# Reading a minibinder interface, one side chain at a time

The target was a DUF6314 domain-containing protein from Aplanochytrium stocchinoi, possibly just one domain of it: MGDVFKLKQSLFAVLKGQWRFSRRVFHIDGTPMGSVEDAVATFSSPKDSNLECSSSSPNAFASECFNKPKLLYREQGEMIMPNKDRTKLKFYREYLYKFSSDTEADVYFYQPGNESEHLKFFHHVGVNDEGINCTEHLCIADIYKVDMKFLSEEKLSMKWRVKGPQKDYAIETLMVKEKKSNSG

The starting design was a 91-residue minibinder: MTNKEYQEILEEHVEFAEKQIKKAKKILKNNDDEELKDLIRVLEALIFIADDFNFDMEELENYKFGKGMSAKKVLKVLKALKKFYKKMAKR

This is the structural model for those sequences.
Amino acid sequence: MGDVFKLKQSLFAVLKGQWRFSRRVFHIDGTPMGSVEDAVATFSSPKDSNLECSSSSPNAFASECFNKPKLLYREQGEMIMPNKDRTKLKFYREYLYKFSSDTEADVYFYQPGNESEHLKFFHHVGVNDEGINCTEHLCIADIYKVDMKFLSEEKLSMKWRVKGPQKDYAIETLMVKEKKSNSG
Amino acid sequence: MTNKEYQEILEEHVEFAEKQIKKAKKILKNNDDEELKDLIRVLEALIFIADDFNFDMEELENYKFGKGMSAKKVLKVLKALKKFYKKMAKR
Repeated sequence: MGDVFKLKQSLFAVLKGQWRFSRRVFHIDGTPMGSVEDAVATFSSPKDSNLECSSSSPNAFASECFNKPKLLYREQGEMIMPNKDRTKLKFYREYLYKFSSDTEADVYFYQPGNESEHLKFFHHVGVNDEGINCTEHLCIADIYKVDMKFLSEEKLSMKWRVKGPQKDYAIETLMVKEKKSNSG
Repeated sequence: MTNKEYQEILEEHVEFAEKQIKKAKKILKNNDDEELKDLIRVLEALIFIADDFNFDMEELENYKFGKGMSAKKVLKVLKALKKFYKKMAKR
């Protein structure tokens, strides 16, 4: 059995907070497409009561959350473009995580100023004894698959493969959780 | 991030796309293969960034990453990306 780090806290609790990350984007043949040396991501609680869990389908044998915890994921930074000048171009991205249990979440696309009542579903994340199981996302003809791995409760590796008729590239992200100001 | 900060990021992308469009036009005129290869890499990075905005462009359906593209095709896709970023920056 490979080294599978087991979380000591719920997925919600481990993710919540501020993280620094680096990222490499490259074609599947290894040709670089860009990189991020140091950027910021946060998982923070939204203050919107209409994000509460539905009670329309209570399951007595599974923890059915009447008030599903939610985290708004926000990342921002500068991507080093693959041109000769290595131009830095700002990026910004948001997802909404809705947690159905201590180990499972649905992830939705989220954009500022468009908080429509029907957020577009991205994929599902589940944690079990063998690691993190993520469902694939199909966008028209493109398949997005991620391999997420906790190296510790403060270190998360994400490796995406995006494959379609017109693209085949990978995204490797390493996230390190920032310590609170009280370190010592 | 505020809506204002988000709009400023999108406007930065419009300005960057404009610069690449100018490069594409010069490449087309000068037939500069090395500059075209560099521009293709930049275009692919821009498409990567655009994918996170749920950008759905017909022009991207005929573009294949890691393959050579003509300067005319690169110019067409850059114009589409610029138009998309301008549209998003208004909303």

The site combined target strands, carrying H27, M33, M79, L89 to R93 and Y169, with loops that included M81 to K84 and Q166. The binder's first helix lay along the target's L89 to Y92. Its second ran from the M81 loop past H27 to R93, and a later binder loop reached toward Q166.

All structures and outcomes here were computed, not measured, so even the plausible binding effects remain predictions.

## 1. E44D

The bottom line on E44D was improved predicted binding. In the binder's second helix, glutamate had rested against the target's H27 and hydrogen-bonded to it. Aspartate, one carbon shorter, did both and also met the target's M33. The shorter acid may have held its polar group beside the histidine with less flexibility. This design became the current lead.

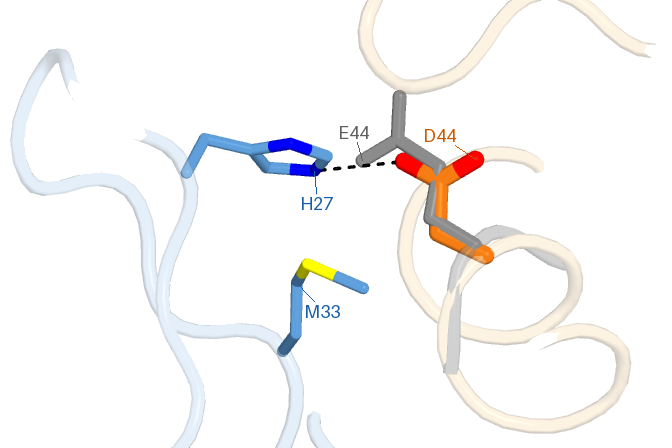
E44D beside the target's H27 and M33, with the old side chain gray, the new one orange and target residues blue. The close-ups each come from a single predicted structure, whose polar contacts are dashed; the text follows the consensus of the predictions, so the two can differ.

## 2. F16V

Next came F16V, which diminished predicted binding. From the first helix, phenylalanine had spanned the target's M81, T87 and L89, whereas valine reached only L89. New contacts elsewhere, including a salt bridge from binder K23 to target D85, did not compensate. Valine was probably too small to cover this largely greasy patch, and F16 stayed.

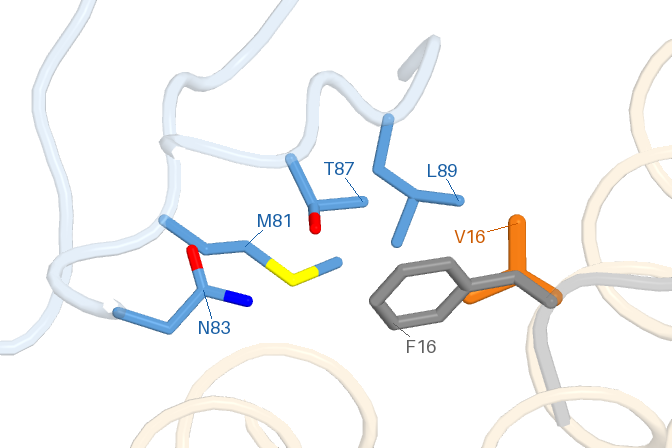
F16V with the target's M81, N83, T87 and L89.

## 3. F65I

When F65I was introduced, the modelled complex was weaker. This binder loop residue had nestled among the target's H27, M33, K167 and Y169, with a backbone hydrogen bond to Q166. Isoleucine merely grazed Q166, and binder E61 ended up near the like-charged target D142. A broad, flat ring seemed to anchor the loop in a way that a branched chain could not. The change was dropped.

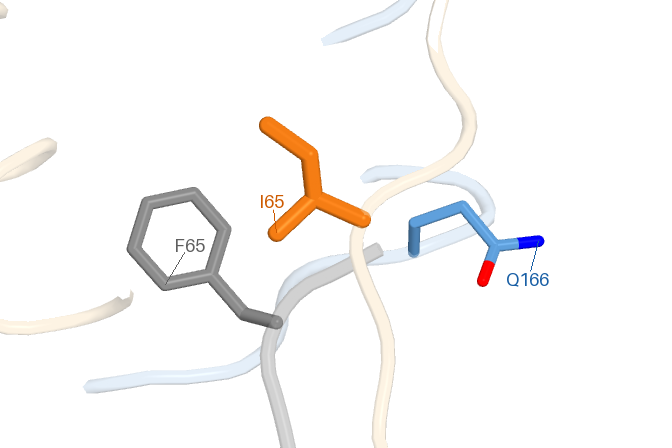
F65I near the target's Q166, with the old binder laid onto the new pose.

## 4. D52Q

Relative to the current lead, D52Q did not appreciably alter the predicted association. Aspartate, late in the second helix, had formed a salt bridge with the target's R93. Glutamine gave up the charge but stayed against the arginine and hydrogen-bonded to it, which may have made for an even trade. The lead kept D52.

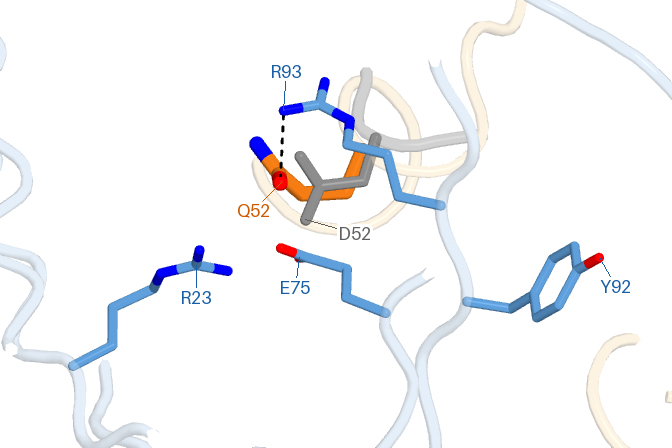
D52Q with the target's R23, E75, Y92 and R93.

## 5. F53Y

With F53Y, predicted binding held. At the end of the second helix, phenylalanine had only brushed the target's Y92 and Q111. Tyrosine, with its added hydroxyl, hydrogen-bonded to the backbone of Y92. A bond at the interface's edge may gain little over one to water, and the change was not kept.

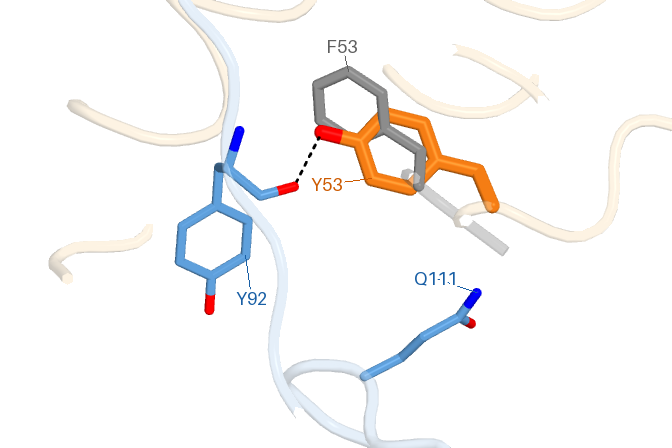
F53Y beside the target's Y92 and Q111.

## 6. D44A

For D44A, the verdict was poorer predicted binding. Alanine lost the hydrogen bond to the target's H27 and scarcely reached H27 or M33. Binder F65 also lost its contact with M33 and its backbone bond to Q166. The aspartate therefore seemed to support the neighbouring loop as well as making its own contacts. It stayed.

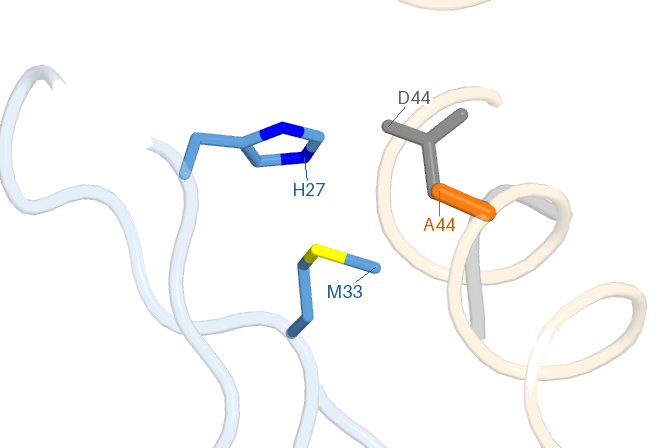
D44A with the target's H27 and M33.

## 7. E35L

The next change, E35L, left predicted binding essentially unaffected. This second-helix glutamate had formed a salt bridge with the target's K84 in the starting design, but in the current lead it only skimmed that lysine. Leucine found no lasting partner on the target. There was apparently little to lose, and E35 remained.

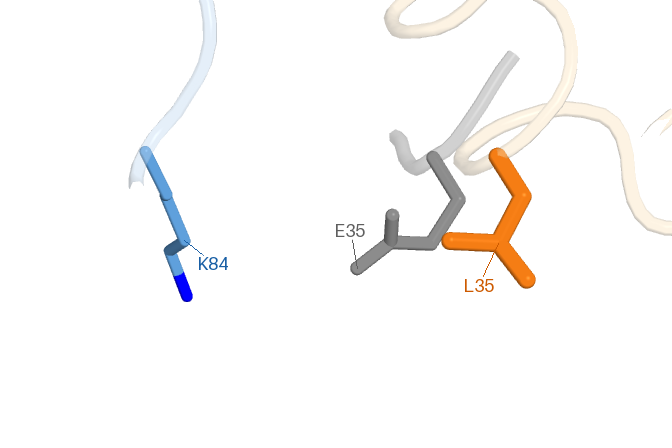
E35L near the target's K84.

## 8. L46V

When L46V was made, the modelled complex was about as tight as before. Both leucine and valine leaned from the second helix onto the target's M81, so the smaller hydrophobic residue apparently sufficed. Elsewhere, gains such as a salt bridge from binder E12 to target K90 came with losses such as binder F65's contact with target H27. The lead retained L46.

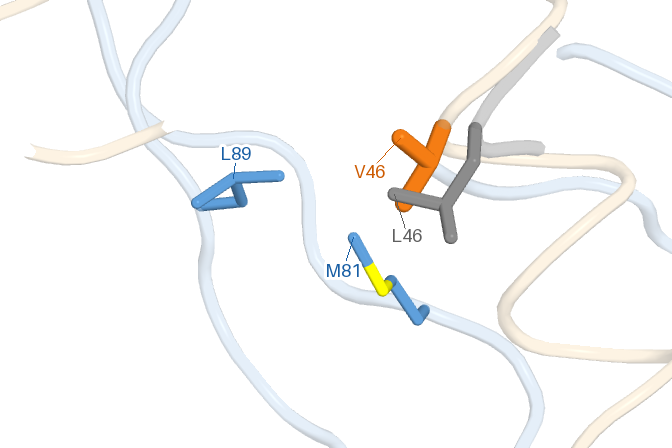
L46V with the target's M81 and L89.

## 9. D44Y

Compared with the current lead, D44Y weakened the predicted association. Tyrosine still lay against the target's H27 and M33, but the hydrogen bond was gone, and binder F65 lost touch with both residues. The large ring may have crowded its neighbour out. Together with the alanine result, this suggested that the position needed a compact hydrogen-bonding partner for H27. D44 was kept.

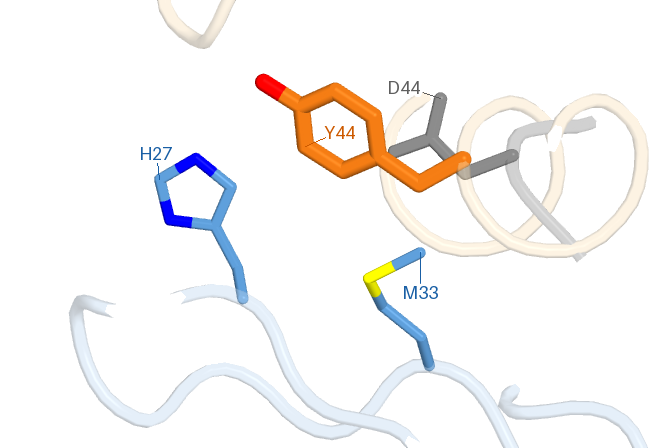
D44Y against the target's H27 and M33.

## 10. D38N

In the case of D38N, predicted binding held steady. Aspartate, early in the second helix, had made no persistent contact with the target, and the similarly sized but neutral asparagine just brushed the target's K84. Binder F48 picked up contacts with target R93, to no evident benefit. The change was set aside.

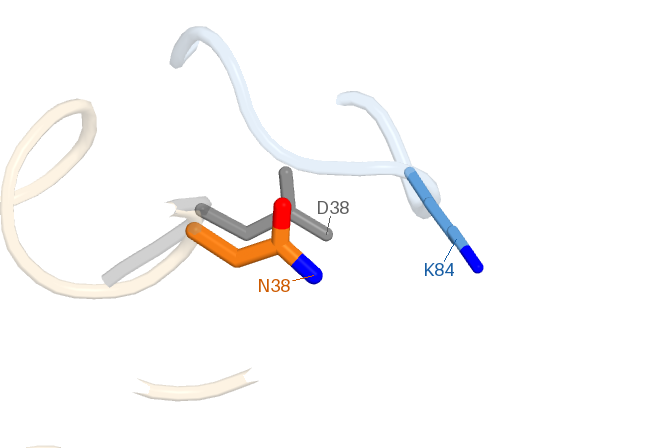
D38N near the target's K84.

## 11. F53A

The upshot of F53A was no real shift in predicted binding. Removing the ring ended its glancing contacts with the target's Y92 and Q111. Since tyrosine had made no clear difference either, this position probably contributed little to the interface. The lead kept F53.

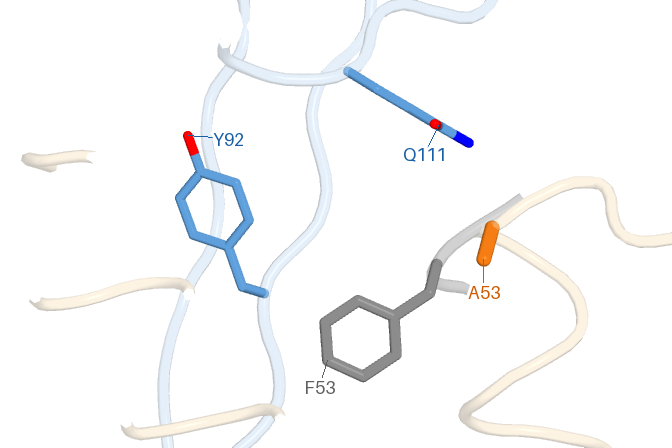
F53A with the target's Y92 and Q111.

## 12. D38E

D38E came next, and predicted binding was enhanced by it. Where aspartate had lacked a regular partner, glutamate settled against the target's N83 and hydrogen-bonded to the backbone of K84. Binder R41 also gained a hydrogen bond to the backbone of target P82. Reach was the likely explanation: aspartate had the same charge, and both it and asparagine were a carbon shorter. The design carrying D44 and E38 became the current lead.

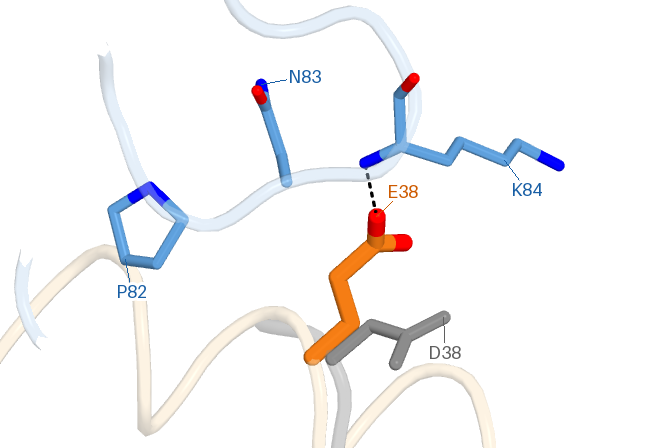
D38E beside the target's P82, N83 and K84.

## 13. F55Q

Once F55Q was introduced, the modelled complex was far weaker. Phenylalanine, in the loop after the second helix, had made no sustained target contact, while glutamine actually gained one with the target's F109. Farther along, however, binder K64 and F65 lost their holds on target Q166, and F65 left target M33.

Position 55's own contacts did not explain so large a drop. The ring may have packed within the binder and kept the loop in shape, a job poorly suited to a polar side chain. F55 stayed.

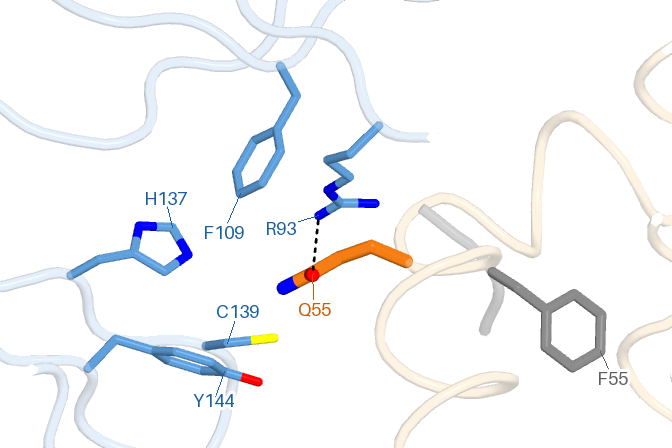
F55Q with the target's R93, F109, H137, C139 and Y144.

## 14. R41L

Against the current lead, R41L left the predicted association about the same. From the second helix, arginine had touched the target's T31 and P82 and hydrogen-bonded to the P82 backbone. Leucine kept only the nonpolar contact with P82. That bond therefore looked dispensable, and was unlikely to be the main source of the gain from D38E. R41 remained.

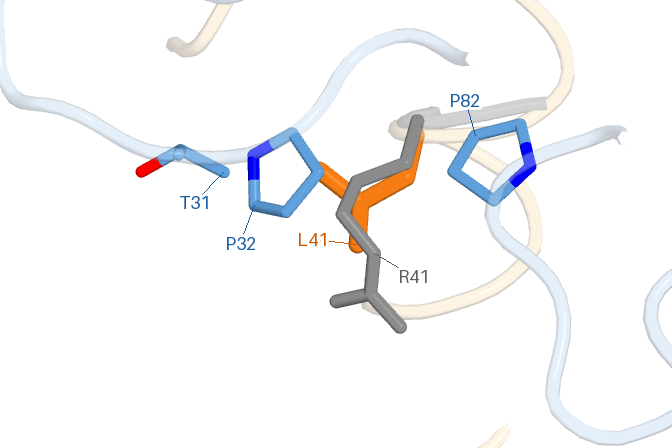
R41L with the target's T31, P32 and P82.

## 15. D52E

As for D52E, predicted binding again held. Glutamate preserved both the close contact and the salt bridge with the target's R93. A salt bridge also appeared between binder D51 and target K167, without a clear payoff. Here extra length seemed unnecessary, since aspartate already reached its partner, and the change was not adopted.

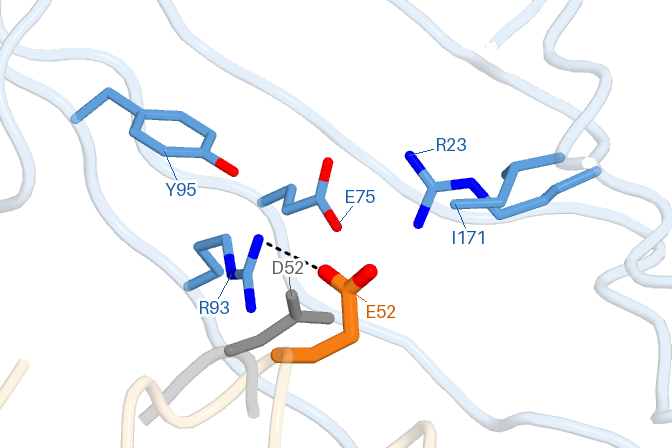
D52E with the target's R23, E75, R93, Y95 and I171.

## What this target wants

The best design carried E44D and D38E, and its predicted binding was far better than the starting design's, with a confidently modelled interface.

Its sequence was: MTNKEYQEILEEHVEFAEKQIKKAKKILKNNDDEELKELIRVLDALIFIADDFNFDMEELENYKFGKGMSAKKVLKVLKALKKFYKKMAKR

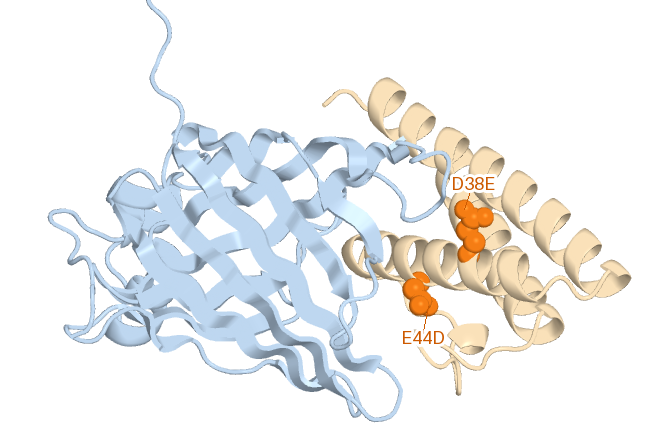
The whole final complex, with the target pale blue, the binder pale orange and the side chains that differ from the start as orange spheres.

The predictions favored large aromatic side chains at binder position 16, over the target's M81, T87 and L89, and at position 65, among the target's H27, M33, K167 and Y169. They also favored phenylalanine at 55, possibly for internal support. Binder F48, A45 and I49 added nonpolar contact around the target's M79 and M81, and binder I9, E12 and H13 lined the target's L89 and K90, though these positions were never varied.

For the acids, the predictions favored matching length to partner: a short aspartate at binder position 44 for the target's H27, and a longer glutamate at 38 for the target's N83 and K84. Position 52 accepted aspartate, glutamate or glutamine opposite target R93, and 46 accepted leucine or valine against target M81. Positions 35, 41 and 53 tolerated the changes tried.

The changes to avoid, by these predictions, were smaller branched residues at 16 or 65, alanine or a bulky ring at 44, and above all a polar glutamine in place of F55.